Target, a chorismate mutase from Pirellulales (possibly one domain of it): MDAKETLDREFLEIRSRILDVASAMDRIQRADGDVADDPRMQKLNEAIRIAMSSDGHRAEKVQLLFSREYDEHWKEQFSLPSAT

Starting design, a 93-residue minibinder: SEEEANRRLFPYIGSHLATLVKELKEGQDREEIEEAVLLVKLLLKIAKRVDVELGKMVIAMAESLAKVVEDEEAKEKALDYAEAARRFVEENQ

Computed backbone of the complex, before any changes:
């Protein structure tokens, strides 16, 4: 599937999610107080910058931005086999 | 590929969820509960783009979250995602 066909498939979904983000940011701005310096707002702004980039690993970078330190034994928490 | 990218992403999200589940055993922080439920939803979305084996893992992960959360709405959501993961597995075996 070429890029145009992929965009045709994804366009409305991406547009909808962008609208949701914008609407949430407007709600934050309308609320009392100022959160411009809040580390969580700084991370959200960085995630948006990553999503706008031409980098081919955008989703991975965004996930890592918000993730806790990786625990290579995480499957043990869920009693999952390590070999899979 | 989309499958390869999703497969690489799954363990990072799994690790994050594992940490939240451990912390929720010690205390029911609202932000952590909401985040954990969103991670299960994301894990299911990823599993559906990869294969049924990841779907089986999501069943276990969603059920583990449901066991540790005390908030009834969050528990119900986690169990709903576990059931959705089961349907995906059943339909694709």
């Amino acid at each position: 599937m070429d890029a145009k066909e992929t965009l045709d498939r994804e366009f409305l979904e991406i547009r909808s999610r962008i609208l949701d983000v914008a609407s949430a940011m407007d709600r934050i701005q309308r609320a009392d107080g100022d959160v411009a310096d809040d580390p969580r707002m700084q991370k959200l702004n960085e995630a948006i910058r990553i999503a706008m980039s031409s980098d081919g690993h955008r989703a991975e970078k965004v996930q890592l931005l918000f993730s806790r330190e990786y625990d290579e034994h995480w499957k043990e928490q869920f009693s999952l086999p390590s070999a899979t | 590929s989309e499958e390869e990218a999703n497969r690489r992403l799954f363990p990072y999200i799994g690790s994050h969820l594992a940490t939240l589940v451990k912390e929720l055993k010690e205390g029911q922080d609202r932000e952590e509960i909401e985040e954990a439920v969103l991670l299960v939803k994301l894990l299911l979305k990823i599993a559906k783009r990869v294969d049924v084996e990841l779907g089986k893992m999501v069943i276990a992960m969603a059920e583990s979250l449901a066991k540790v959360v005390e908030d009834e709405e969050a528990k119900e959501k986690a169990l709903d995602y576990a059931e959705a993961a089961r349907r995906f597995v059943e339909e694709n075996q």

The site includes the target's helical residues A59, E60, Q63, L64 and F66, a loop from S67 to D71, and a helical stretch carrying W74, K75, Q77 and F78, followed by L80. The binder meets it mainly through helix 1, supported by helices 2 and 3. Every replacement is in the binder and is made on the best design so far. All structures and changes in binding are predicted, not measured.

## Trial 1: L20D+K22H

In helix 1, L20 grazes target R68 and K22 forms a salt bridge with target D71. Is the L20D+K22H variant predicted to be a poorer binder than the starting design?

Result: Yes, a poorer one. D20 gains a salt bridge with R68, but H22 only brushes target Q77, and binder H16 leaves target S67. The new charge pair may not repay these losses.

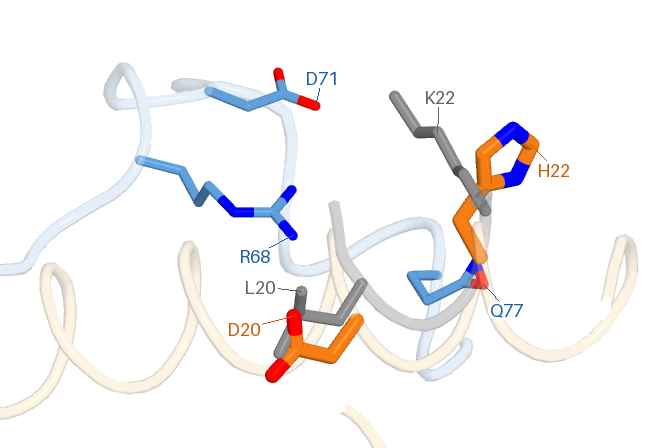
L20D+K22H near target R68, D71 and Q77, with old side chains gray, new ones orange and target residues blue. Only one of the repeated predictions is pictured each time, with dashes for its possible hydrogen bonds; some don't hold up in repeat predictions, and the text doesn't count them.

## Trial 2: E23I+K45E

E23 in helix 1 pairs with target R68, while K45 in helix 2 lies near the like-charged target R17. What is the expected binding outcome of E23I+K45E?

Result: Probably unchanged binding, so the starting design stays. I23 hardly reaches R68, E45 has no steady partner, and binder R8 gains a hydrogen bond to target H57. Lost attraction and relieved repulsion may cancel, or neither may matter much.

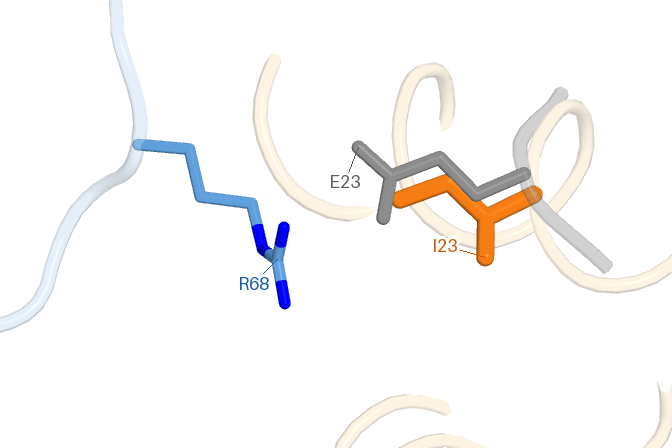
E23I beside target R68.

## Trial 3: H16Q+L17V

In helix 1, H16 rests against target S67 and R68, and L17 against target F78. Would you expect H16Q+L17V to loosen the binder's hold?

Result: Yes, it is predicted to loosen. The variant cannot be placed reliably, so its contacts are unknown. Valine is shorter than leucine and less suited to a helix, but either replacement could be responsible.

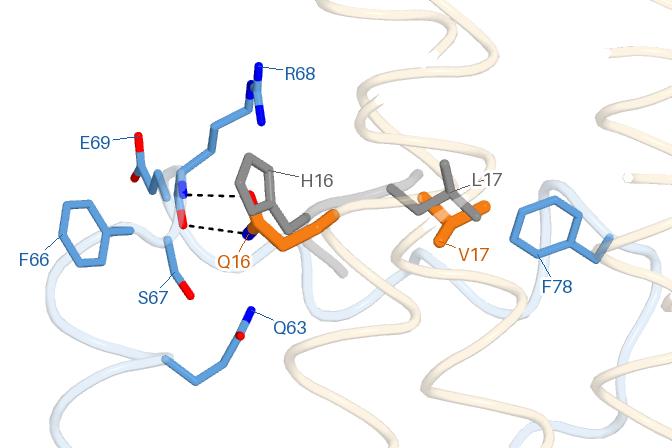
H16Q+L17V with target Q63, F66 to E69, and F78.

## Trial 4: L9W

L9 in helix 1 packs against target A59, E60 and Q63. Would the L9W variant be expected to outcompete the best design so far?

Result: No, plausibly it would lose. W9 keeps A59 and Q63, but its neighbors suffer: binder R8 loses its salt bridge with target E60, Y12 leaves target L64, and I13 leaves Q63. The bulky ring probably pushes this end of the helix away.

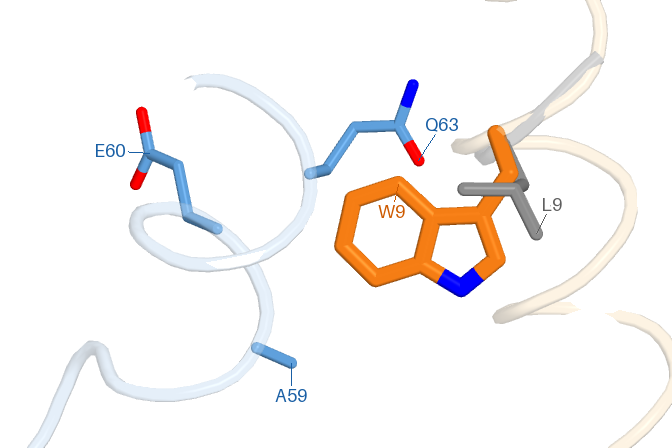
L9W with target A59, E60 and Q63, the old binder laid onto the new pose.

## Trial 5: K22Y+M57V

K22 pairs with target D71, and M57 in helix 3 lies against target W74, K75 and L80. Is the K22Y+M57V variant predicted to be a poorer binder than the best design so far?

Result: Yes, a poorer binder, with no trustworthy pose. Tyrosine cannot form the salt bridge and valine lacks methionine's reach, so either could contribute.

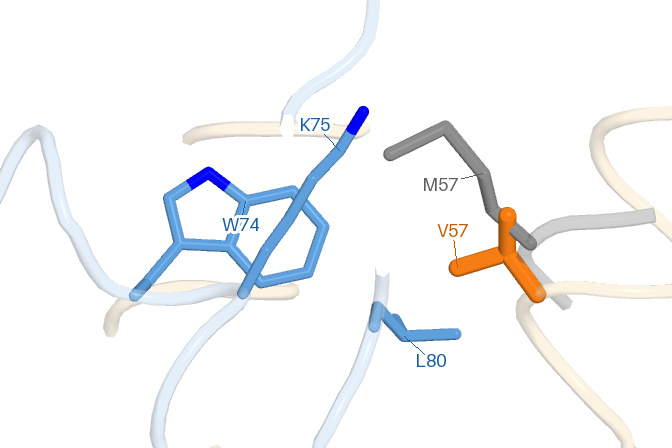
M57V with target W74, K75 and L80.

## Trial 6: E35R

E35 in helix 2 makes only glancing contact with target F66. What is the expected binding outcome of E35R?

Result: Probably greatly diminished binding, and the pose is uncertain. So faint a contact does not explain the loss. One possibility is that arginine is repelled by target R68, which nearby acidic binder residues engage.

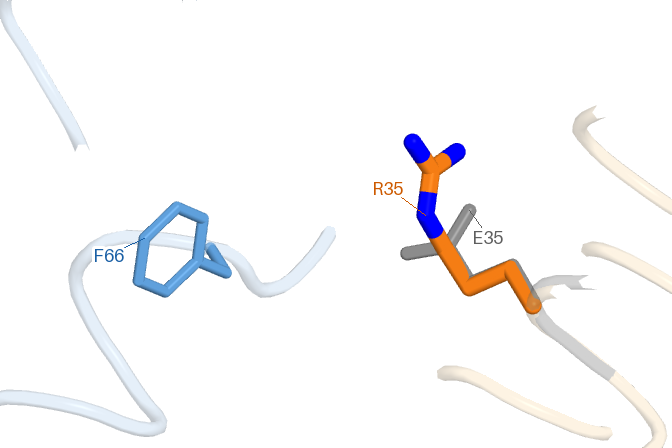
E35R near target F66, the variant laid onto the earlier design's pose.

## Trial 7: R8E+L17M

In helix 1, R8 forms a salt bridge with target E60, and L17 touches target F78. Would you expect R8E+L17M to loosen the hold?

Result: Yes, the predicted hold is looser, and no dependable pose emerges. The charge reversal would set one glutamate against another, a plausible cause, though L17M may share in it.

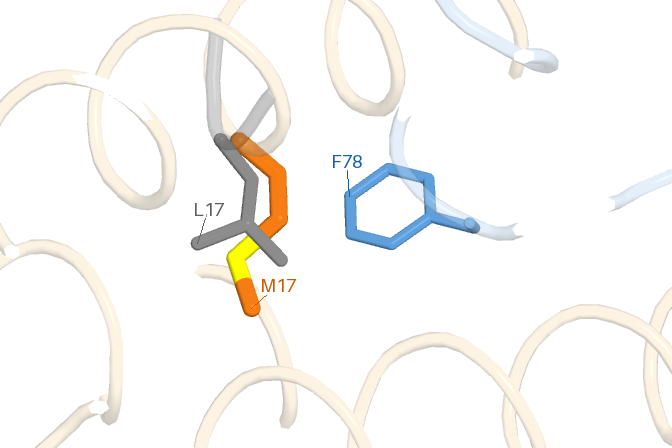
L17M beside target F78.

## Trial 8: L17N+A18M

L17 contacts target F78, and its neighbor A18 sits against target W74, Q77 and F78. Would the L17N+A18M variant be expected to outcompete the best design so far?

Result: No, plausibly it would lose. Its placement is unresolved. A polar asparagine may suit the aromatic surface poorly, and methionine may crowd the space alanine fills.

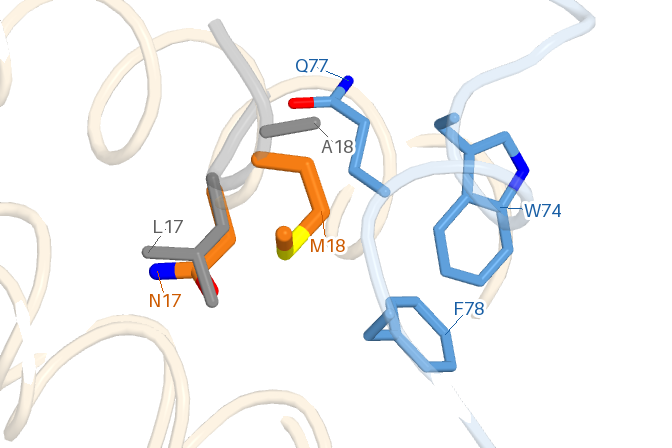
L17N+A18M with target W74, Q77 and F78.

## Trial 9: P11E

P11 lies within helix 1, against target Y70 and W74. Is the P11E variant predicted to be a poorer binder than the best design so far?

Result: No, it is a better binder in the model, and P11E is carried forward. E11 still packs against W74, hydrogen-bonds to Y70 and W74, and forms a salt bridge with target K75. Binder H16 gains a hydrogen bond to target Q63. The benefit may come less from these bonds than from removing proline, which lacks the backbone NH a regular helix needs.

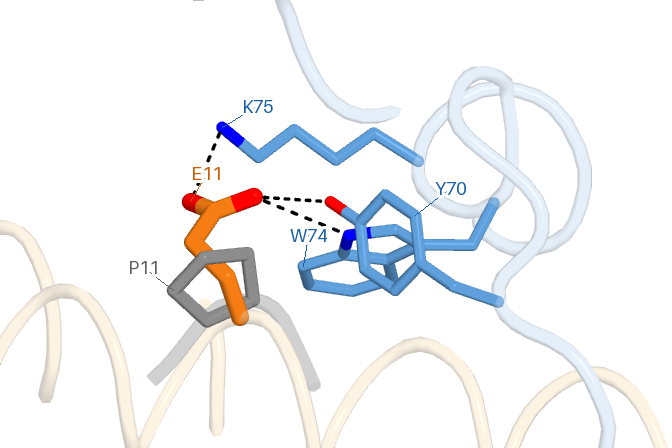
P11E with target Y70, W74 and K75.

## Trial 10: A18G

The methyl group of A18 nestles against target W74, Q77 and F78. What is the expected binding outcome of A18G?

Result: Probably diminished binding. G18 makes a backbone hydrogen bond to Q77 but gives up the packing, and binder E31 loses its salt bridge with target R40. Glycine likely leaves a gap and makes the helix more flexible.

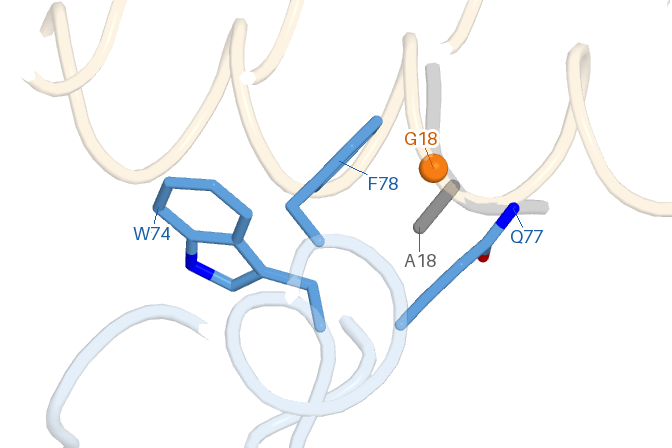
A18G with target W74, Q77 and F78.

## Trial 11: Y12L+H16N

Y12 now packs against target E60, L64 and Y70. H16 touches target S67 and hydrogen-bonds to target Q63. Would you expect Y12L+H16N to loosen the hold?

Result: No, it is predicted to tighten it, and both replacements are kept. L12 retains tyrosine's partners and adds Q63. N16 stays on S67 and hydrogen-bonds to both the backbone and side chain of target R68, which also gains packing from binder L20 and a salt bridge from binder E35. The smaller side chains may let the helix settle closer, though their separate contributions are unknown.

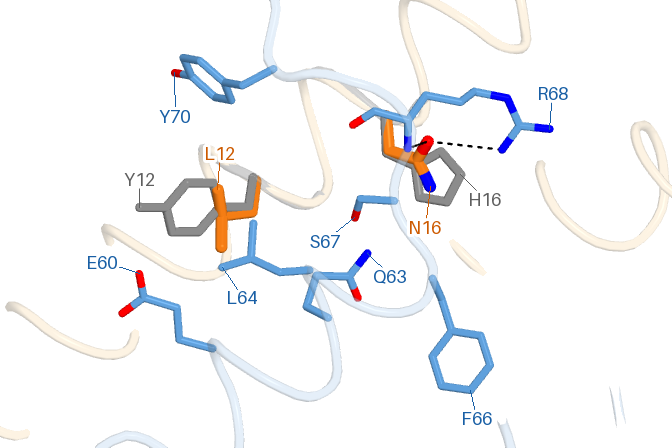
Y12L+H16N with target E60, Q63, L64, S67, R68 and Y70.

## Trial 12: T19S

T19 in helix 1 leans on target R68. Would the T19S variant be expected to outcompete the best design so far?

Result: Plausibly not; they look evenly matched, and T19 stays. Serine keeps the contact, and binder E23 also packs against R68. Threonine's methyl group seems dispensable.

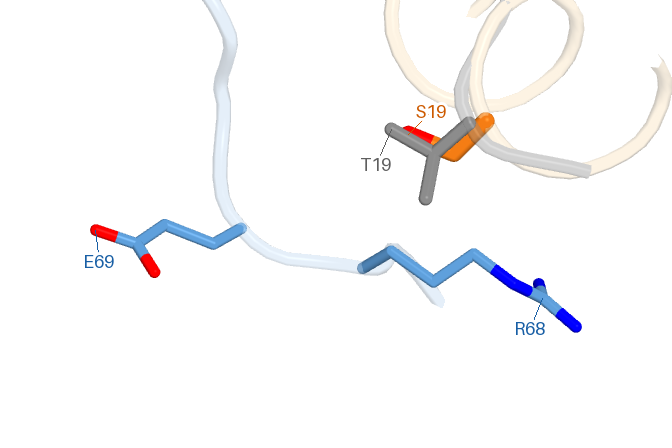
T19S with target R68 and E69.

## Trial 13: E35Y

E35 now forms a salt bridge with target R68. Is the E35Y variant predicted to be a poorer binder than the best design so far?

Result: Yes, a poorer binder. Y35 hydrogen-bonds to the backbone of target F66, but the salt bridge is gone. Binder N16 also loses its bond to the R68 side chain, and L12 leaves target Q63. Together with E35R, this suggests that an acid here helps hold R68 in place.

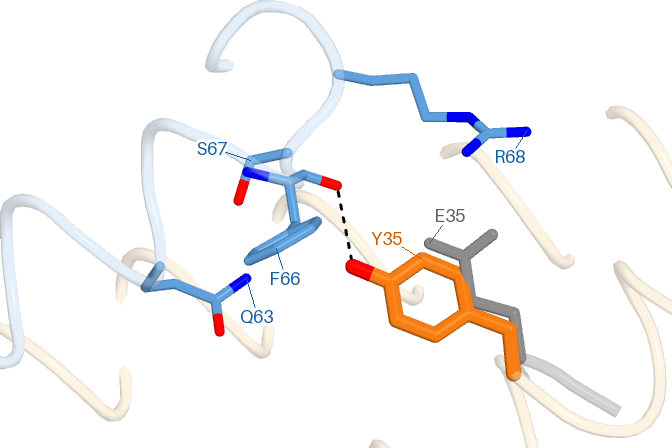
E35Y with target Q63, F66, S67 and R68.

## Trial 14: E11H

E11 hydrogen-bonds to target Y70 and W74, packs against W74 and pairs with target K75. What is the expected binding outcome of E11H?

Result: Probably unchanged binding, so E11 remains. H11 keeps only the W74 packing, and binder L12 loses touch with target Q63. Glutamate's polar bonds apparently add little, perhaps because water competes for them.

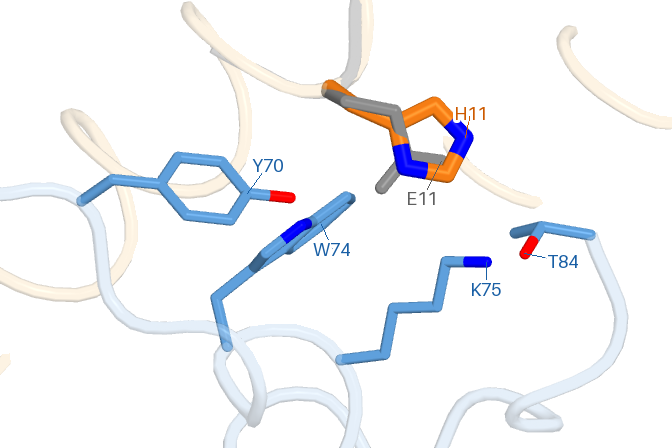
E11H with target Y70, W74 and K75.

## Trial 15: L12M+A18M

L12 fits against target E60, Q63, L64 and Y70. A18 packs against target W74 and F78, and its backbone hydrogen-bonds to target Q77. Would you expect L12M+A18M to loosen the hold?

Result: Yes, the predicted hold is far looser. M12 misses Y70, while M18 lies against W74, Q77 and F78 without the backbone bond. Target R68 gains packing from binder N16 but loses its side-chain hydrogen bond to it, along with the salt bridges from binder E23 and E32. A large residue at 18 may shift the helix, although A18M is never tested alone.

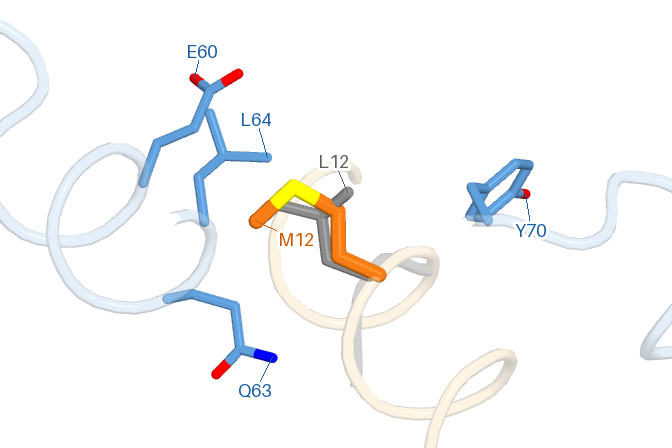
L12M with target E60, Q63, L64 and Y70.

## Trial 16: E11K

E11 sits beside target Y70 and W74, its negative charge paired with target K75. Would the E11K variant be expected to outcompete the best design so far?

Result: Plausibly not; they look evenly matched, and E11 is retained. K11 keeps just the W74 packing. Binder V21 gains contact with target Q77, while A18 loses its bond to Q77 and L12 leaves target Q63. Tolerance of a reversed charge supports the idea that the earlier gain came from removing proline.

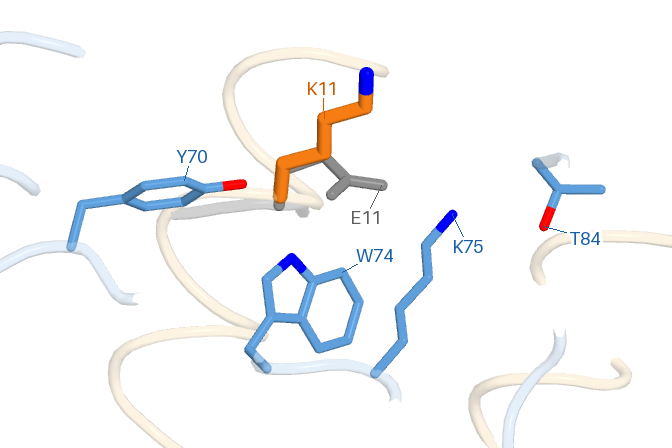
E11K with target Y70, W74 and K75.

## Trial 17: E31S+L42R

In helix 2, E31 forms a salt bridge with target R40, and L42 has no lasting contact with the target. Is the E31S+L42R variant predicted to be a poorer binder than the best design so far?

Result: No, it is predicted to bind better, and both replacements are carried forward. S31 has no steady partner, and R42 sits near the like-charged target R17. These contacts do not explain the gain, and neither replacement can be credited alone.

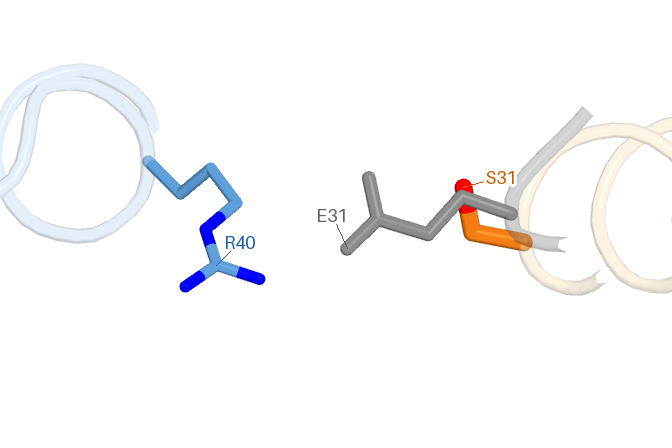
E31S near target R40.

## Trial 18: G14I+M61Q

G14 in helix 1 just skims target W74 and F78, while M61 in helix 3 packs against both and against target L80. What is the expected binding outcome of G14I+M61Q?

Result: Probably diminished binding. I14 packs against W74, and Q61 trades methionine's packing for a hydrogen bond to target Q77. Binder M57 and A60 move onto F78 as L17 leaves it. Binder E11 gains packing on target Y70 but loses its bond to W74, and A18 loses its bond to Q77. Added bulk, added polarity or both may disturb the fit around the aromatic rings.

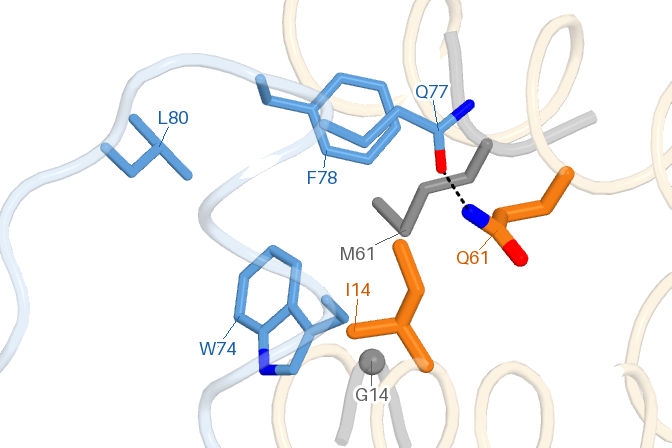
G14I+M61Q with target W74, Q77, F78 and L80.

## Trial 19: E11Q+N16D

E11 engages target Y70, W74 and K75, while N16 touches target S67 and hydrogen-bonds to target R68. Would you expect E11Q+N16D to loosen the hold?

Result: No, the predicted hold is unchanged, and neither replacement is kept. Q11 retains its packing and hydrogen bond with W74. D16 keeps S67 and the R68 backbone bond and forms a salt bridge with R68, but binder E32 loses its own, so one charge pair may simply replace another. At target Q77, binder V21 gains contact and A18 loses its bond.

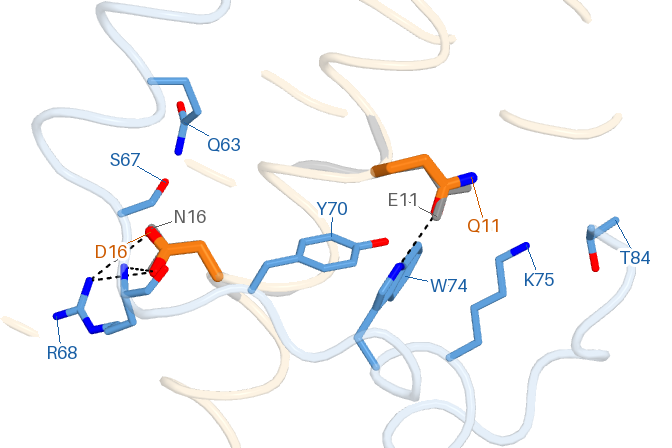
E11Q+N16D with target S67, R68, Y70, W74 and K75.

## The final design

The best design overall comes from trial 17 and carries P11E+Y12L+H16N+E31S+L42R. It is predicted to bind far better than the starting design, with a confidently modelled interface.

Final sequence: SEEEANRRLFELIGSNLATLVKELKEGQDRSEIEEAVLLVKRLLKIAKRVDVELGKMVIAMAESLAKVVEDEEAKEKALDYAEAARRFVEENQ

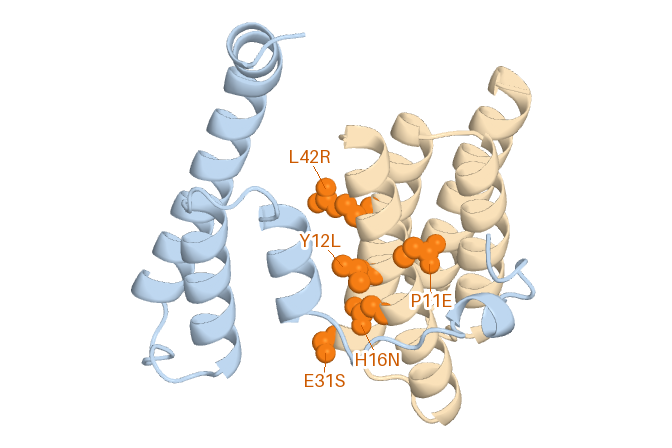
The whole final complex, with the target pale blue, the binder pale orange and side chains that differ from the start as orange spheres.

## What this target wants

The predictions favor a regular helix 1 without proline at binder position 11, where glutamate, histidine and lysine serve about equally.

Target W74, F78 and L80 favor nonpolar cover, supplied by binder L17, M57 and M61 around a small A18. Glycine at 18 weakens predicted binding, as does every pair containing methionine there. The evidence for 17, 57 and 61 also comes only from paired replacements.

Target R68 favors polar and acidic partners: asparagine or perhaps aspartate at binder position 16, with E23, E32 and E35 around it. Of these acids, E35 has the clearest support. Position 19 accepts threonine or serine.

Along target A59 to L64, the predictions favor leucines at binder positions 9 and 12. Binder R8 and K22 complement target E60 and D71, and paired replacements that remove either fare worse. S31 with R42 is favored for reasons the contacts leave open.

The models argue against tryptophan at 9, arginine or tyrosine at 35, and combining bulk at 14 with a polar residue at 61. They also suggest that a new salt bridge or hydrogen bond is worth little if it costs the surrounding fit.